The binder, a nanobody, covers a patch of bacterial riboflavin synthase made of β-strands and neighbouring loops, where acidic and basic side chains lie among nonpolar ones.

Target sequence: MFTGIIEELGSVRTAGSRLTVECRDVLSDLHEGDSIAVTGVCLTAVGITPDSFSADLAPETLRRSNLGDLRAGSLVNLERALLPTTRLSGHIVQGHVDGVAELLELRALPDDNWWLRLEIRSELDRYLVYKGSIAIDGISLTVAAIDNRVVSVTIIPHTYHKTALRERRPGDRLNIECDILAKHLEKLLGRDTDA

Starting binder: EVQLVESGGGLVQPGGSLRLSCAASGRTSSIRKMGWFRQAPGKGRELVASILTSVPITYYPDSVEGRFTISRDNAKRMVYLQMNSLRAEDTAVYYCAARGEDSDLGEYDYWGQGTQVTVSS

All structures and binding effects here come from computation rather than measurement. Numbering is sequential along each chain, not by an antibody scheme, and residues are the binder's unless assigned to the target. Each candidate is made from, and compared with, the best design so far: the incumbent.

## Candidate 1

Problem: Does combining K33A in CDR1 with D104R in CDR3 help or hurt?

Solution: It is predicted to hurt badly. K33 and D104 form salt bridges with target E102 and R121, respectively, and the candidate cannot be placed reliably. Lost attraction and new repulsion between arginines may both contribute.

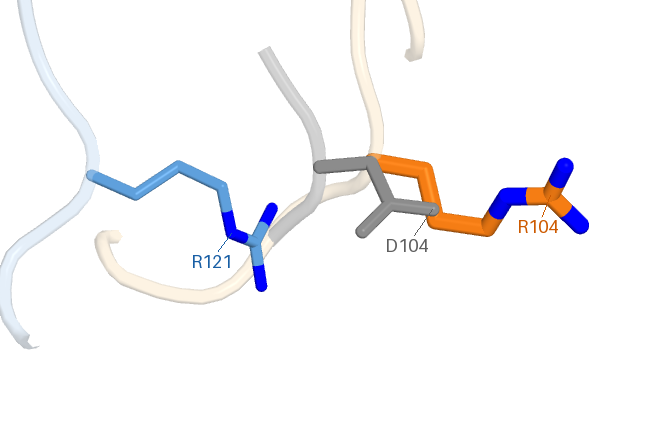
D104R, overlaid on the incumbent's pose near target R121, with the old side chain gray, the new orange and target residues blue. Only one of the repeated predictions is pictured each time, with dashes for its possible hydrogen bonds; the text follows the consensus of the predictions, so the two can differ.

## Candidate 2

Problem: Following E101H in CDR3, how does binding compare with the incumbent's?

Solution: It is predicted to be worse. E101 only grazes target R149, yet histidine leaves the pose uncertain. The negative charge may matter more than that light contact suggests.

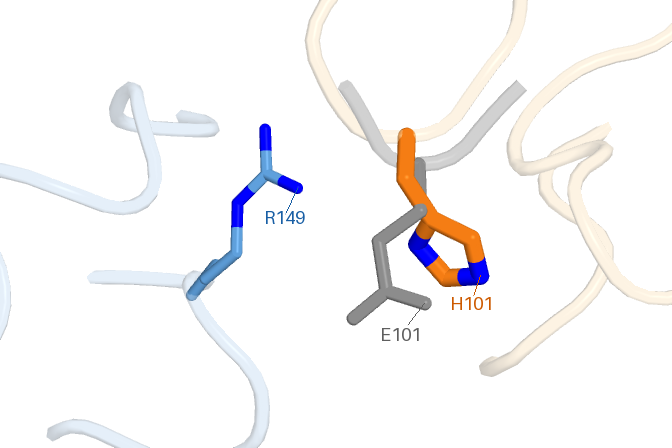
E101H beside target R149.

## Candidate 3

Problem: After Y59W in CDR2 and D104N in CDR3, how well does the nanobody bind?

Solution: Less well, by prediction. Y59 rests against target P170, and neutral asparagine cannot keep D104's salt bridge to target R121. No dependable pose emerges, and neither mutation can be singled out.

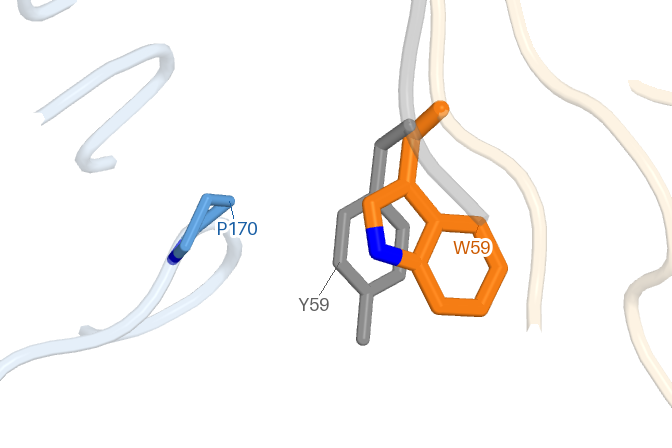
Y59W beside target P170.

## Candidate 4

Problem: Would dropping the CDR1 mutation R32Y from the panel mean missing a better binder?

Solution: No, predicted binding declines. R32 forms a salt bridge with target E119 and hydrogen bonds with target N148, despite lying against the positive target R149. Tyrosine's placement is uncertain, but it probably cannot reproduce this network.

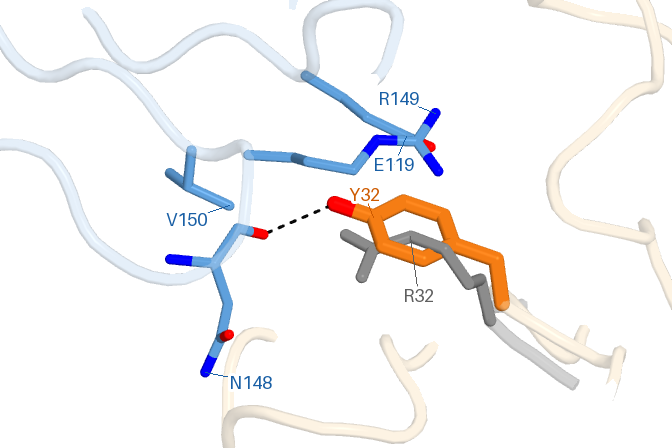
R32Y among target E119, N148, R149 and V150.

## Candidate 5

Problem: What is the effect of R32G in CDR1 with L52R in CDR2?

Solution: Very unfavourable: modelled binding suffers greatly, and no pose is trustworthy. Glycine removes R32's polar side chain, while arginine puts a charge where L52 meets the nonpolar target L104. Either could be costly.

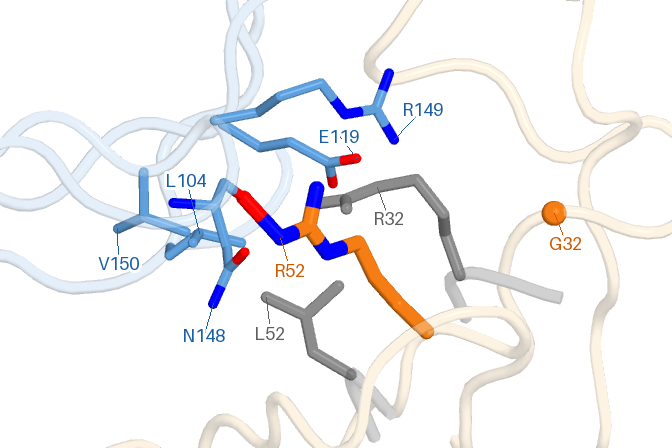
L52R and R32G near target L104, E119 and N148.

## Candidate 6

Problem: Does Y59W alone help or hurt?

Solution: It hurts predicted binding even without D104N. Tryptophan may be too bulky where tyrosine meets target P170, though no reliable structure confirms this.

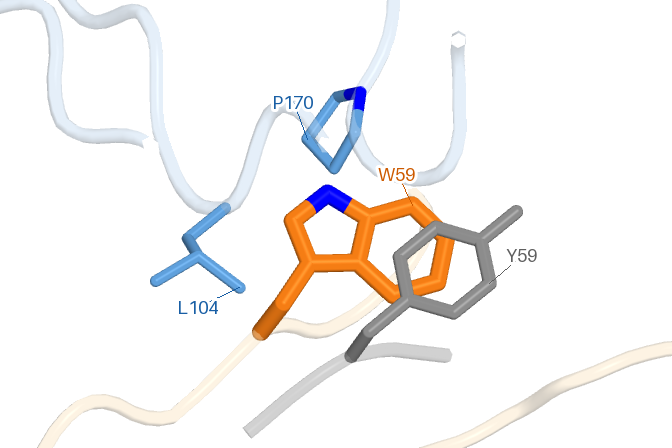
Y59W near target L104 and P170.

## Candidate 7

Problem: Following Y59L and E101Q, how does the candidate compare with the incumbent?

Solution: It is expected to bind worse, so the starting design stays. Leucine replaces the ring against target P170, and glutamine removes the charge near target R149. The new contacts are uncertain and the two effects inseparable.

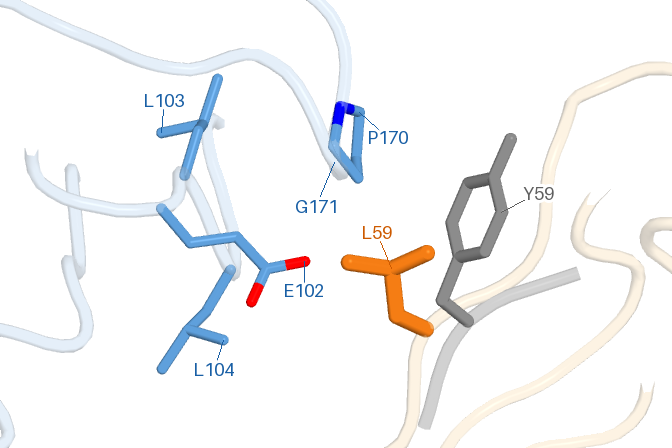
Y59L near target E102, L104 and P170.

## Candidate 8

Problem: After L105F in CDR3, how well does the nanobody bind?

Solution: Better, by prediction, and L105F is carried forward. Leucine lies against target A101, E102, E119, I120 and R121; phenylalanine trades target I120 for target V100. The broader ring plausibly covers this surface better, although D104's salt bridge to target R121 disappears.

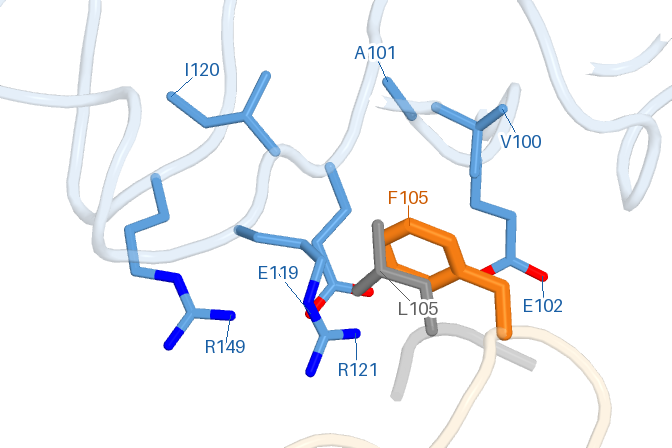
L105F among target V100, A101, E102, E119, I120 and R121.

## Candidate 9

Problem: Would discarding K33T with the CDR2 mutation V55L mean missing a better binder?

Solution: No, predicted binding is about the same, and the incumbent stays. Threonine loses K33's bridge to target E102, as R99 loses its own, while leucine keeps valine's contact with target V150. D104 regains target R121 and R32 settles against target E119, perhaps compensating.

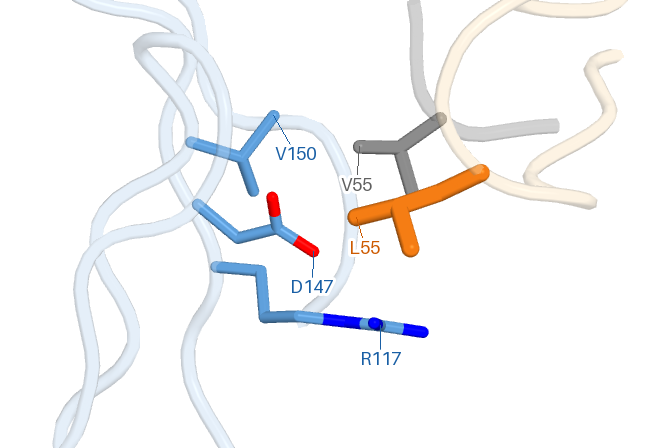
V55L near target R117, D147 and V150.

## Candidate 10

Problem: How would you characterise S103H in CDR3?

Solution: Neutral: computed binding is essentially unaltered, and the mutation is not kept. Both residues hydrogen-bond to target R121 through their backbone, which needs no particular side chain. Neighbouring D102 gains bonds to target S122 and R149 but approaches the like-charged target E123.

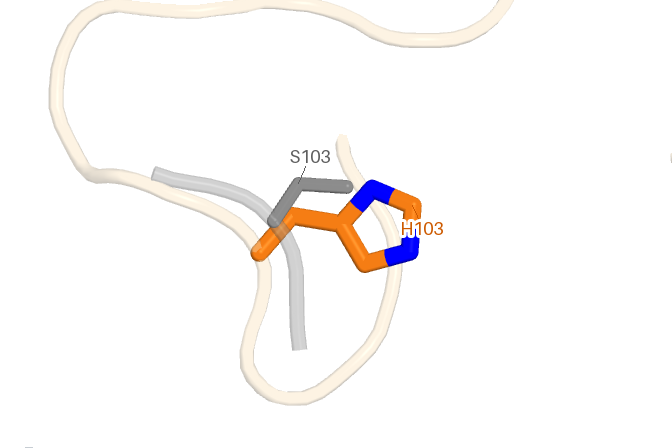
S103H, with no target residue close enough to draw.

## Candidate 11

Problem: Do R99Y and F105H, both in CDR3, help or hurt?

Solution: Together they hurt predicted binding severely. Tyrosine cannot form R99's salt bridges to target E102 and E119, and histidine is smaller and more polar than the phenylalanine against target A101 and its neighbours. Either may explain why no credible pose appears.

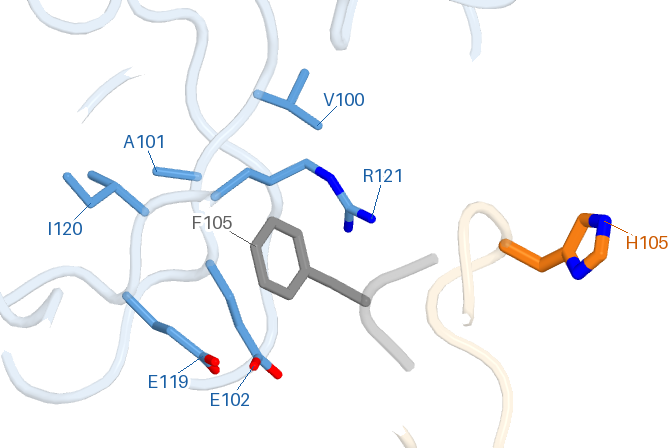
F105H, overlaid on the incumbent's pose near target A101, E119 and R121.

## Candidate 12

Problem: Following S103A, how does binding compare with the incumbent's?

Solution: It is predicted to be better, and S103A is kept. The backbone hydrogen bond to target R121 persists, and F105 now reaches target I120. Alanine may help the loop settle in a way that serine and histidine do not.

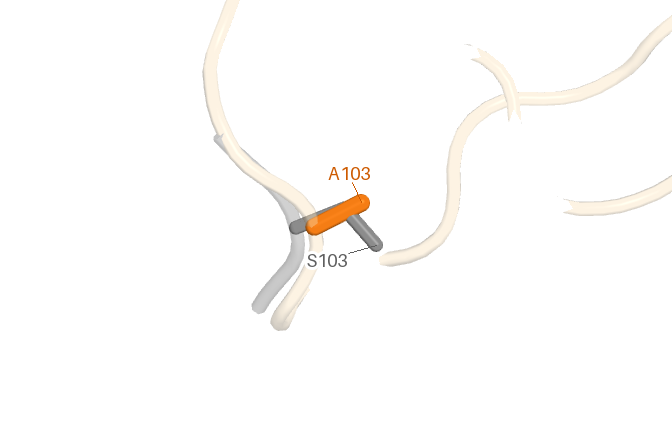
S103A, with no target residue near enough to show.

## Candidate 13

Problem: After V55P in CDR2 and G100S in CDR3, how well does the nanobody bind?

Solution: Better than before, as modelled, and both are kept. Proline retains valine's contacts with target D147 and V150, while adjacent S54 goes from touching target N148 to hydrogen-bonding it through the binder's backbone. Neither G100 nor S100 holds a lasting target contact. Either mutation might stiffen its loop usefully.

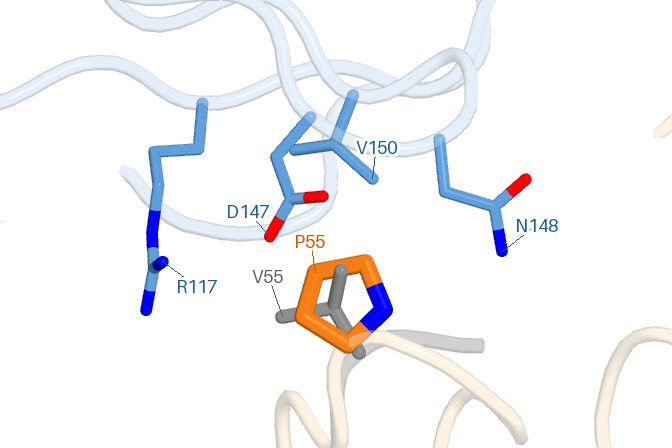
V55P near target R117, D147, N148 and V150.

## Candidate 14

Problem: Would leaving out Y59I with the CDR3 mutation G106L mean missing a better binder?

Solution: Yes, predicted binding improves, and both join the incumbent. Where tyrosine meets only target P170, isoleucine also reaches target E102, L104 and G171. Glycine merely brushes target E102, whereas leucine lies against target E102 and R173. Together, this wider packing may outweigh losses that include R99's bridge to target E102 and A103's hydrogen bond.

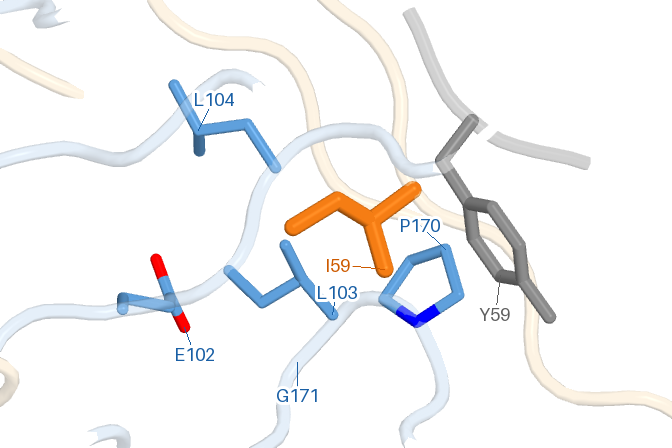
Y59I among target E102, L104, P170 and G171.

## Candidate 15

Problem: What effect does I57L in CDR2 have together with E101W?

Solution: A very unfavourable one: computed binding falls sharply. Leucine preserves the contacts with target L104 and R117. Tryptophan exchanges E101's salt bridge with target R149, present in this incumbent, for packing against target N148 and R149, and R32 loses a hydrogen bond. The missing charge is a likely cause, as with E101H, but is not isolated here.

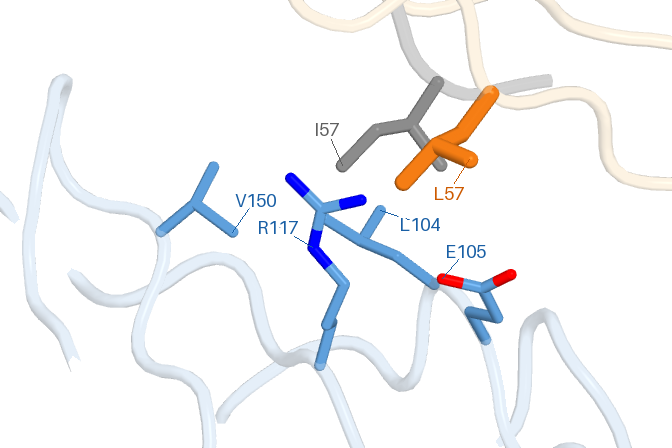
I57L near target L104, E105, R117 and V150.

## Candidate 16

Problem: Does R32K help or hurt?

Solution: It is predicted to hurt greatly. Lysine stays near the positive target R149 but loses arginine's bonds to target E119 and N148, and E101's salt bridge also breaks. Charge alone seems insufficient without arginine's reach and branched hydrogen-bonding tip.

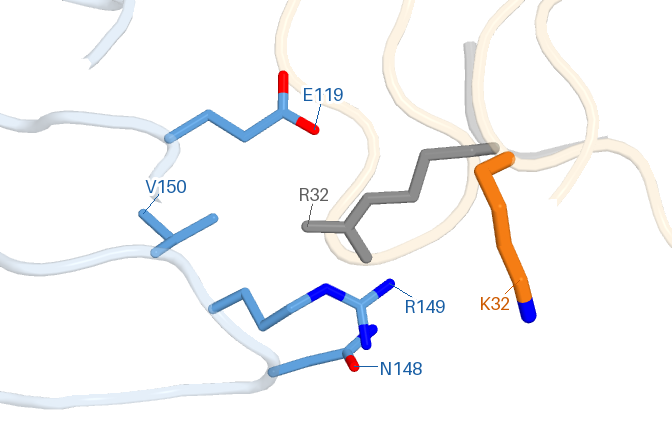
R32K among target E119, N148, R149 and V150.

## Candidate 17

Problem: Following L52Y, how does the candidate compare with the incumbent?

Solution: Its expected binding is far worse. Leucine only skims target L104, E119 and V150, while tyrosine packs more closely and hydrogen-bonds to target E102 and E119. However, S54, I57 and I59 lose contacts, suggesting that the larger residue unseats the rest of CDR2.

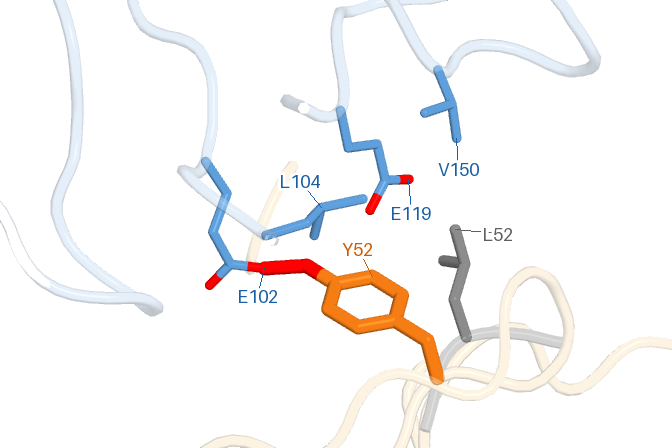
L52Y among target E102, L104, E119 and V150.

## Candidate 18

Problem: After R99N, how well does the nanobody bind?

Solution: Much less well, by prediction. Short, neutral asparagine loses the bridge to target E119 and finds no stable partner. R32 also lets go of target E119 and N148, so R99 may support a wider network. K33 picks up target E119, apparently without making up the loss.

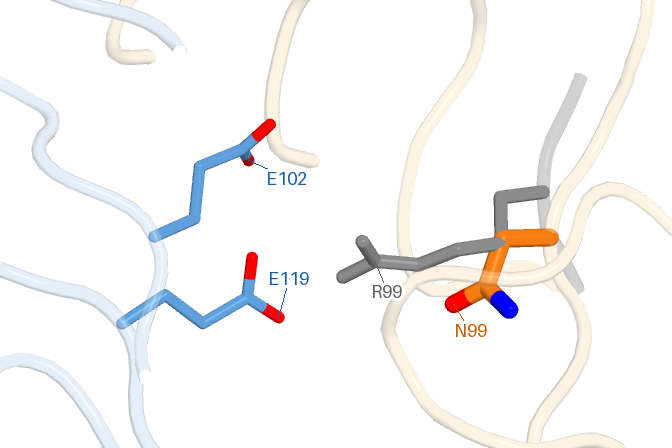
R99N near target E102 and E119.

## What the predictions favour

The best design is candidate 14, carrying V55P, Y59I, G100S, S103A, L105F and G106L. It is predicted to bind far better than the starting nanobody, with a confidently modelled interface.

Final binder: EVQLVESGGGLVQPGGSLRLSCAASGRTSSIRKMGWFRQAPGKGRELVASILTSPPITIYPDSVEGRFTISRDNAKRMVYLQMNSLRAEDTAVYYCAARSEDADFLEYDYWGQGTQVTVSS

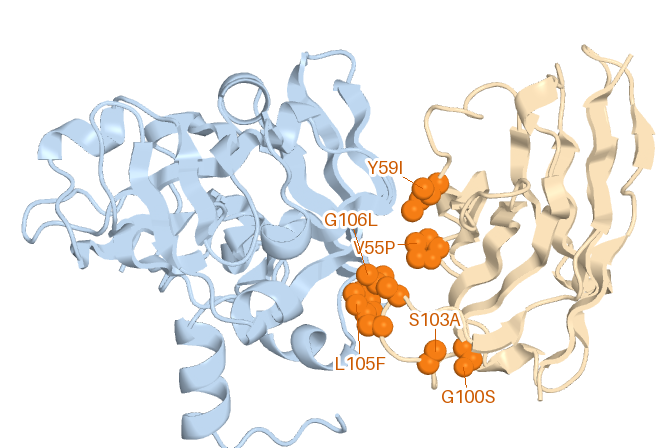
The final complex, with the target pale blue, the binder pale orange and side chains that differ from the start as orange spheres.

The predictions favour a charged core: arginines at binder positions 32 and 99 facing target E119, with R32 also bonding to target N148, and glutamate at binder position 101 facing target R149. Around it they favour nonpolar packing, with F105 against target A101 and I120, I57 against target L104, and I59 and L106, tested only together, against target E102. Alanine suits binder position 103, and P55 with S100 helps as a pair. The salt bridges of K33 and D104 appear more negotiable.

The predictions argue against replacing either core arginine, even with lysine at position 32, removing E101's charge, or putting tryptophan at position 59. They also disfavour tyrosine at position 52, where new contacts appear to come at the expense of neighbouring ones.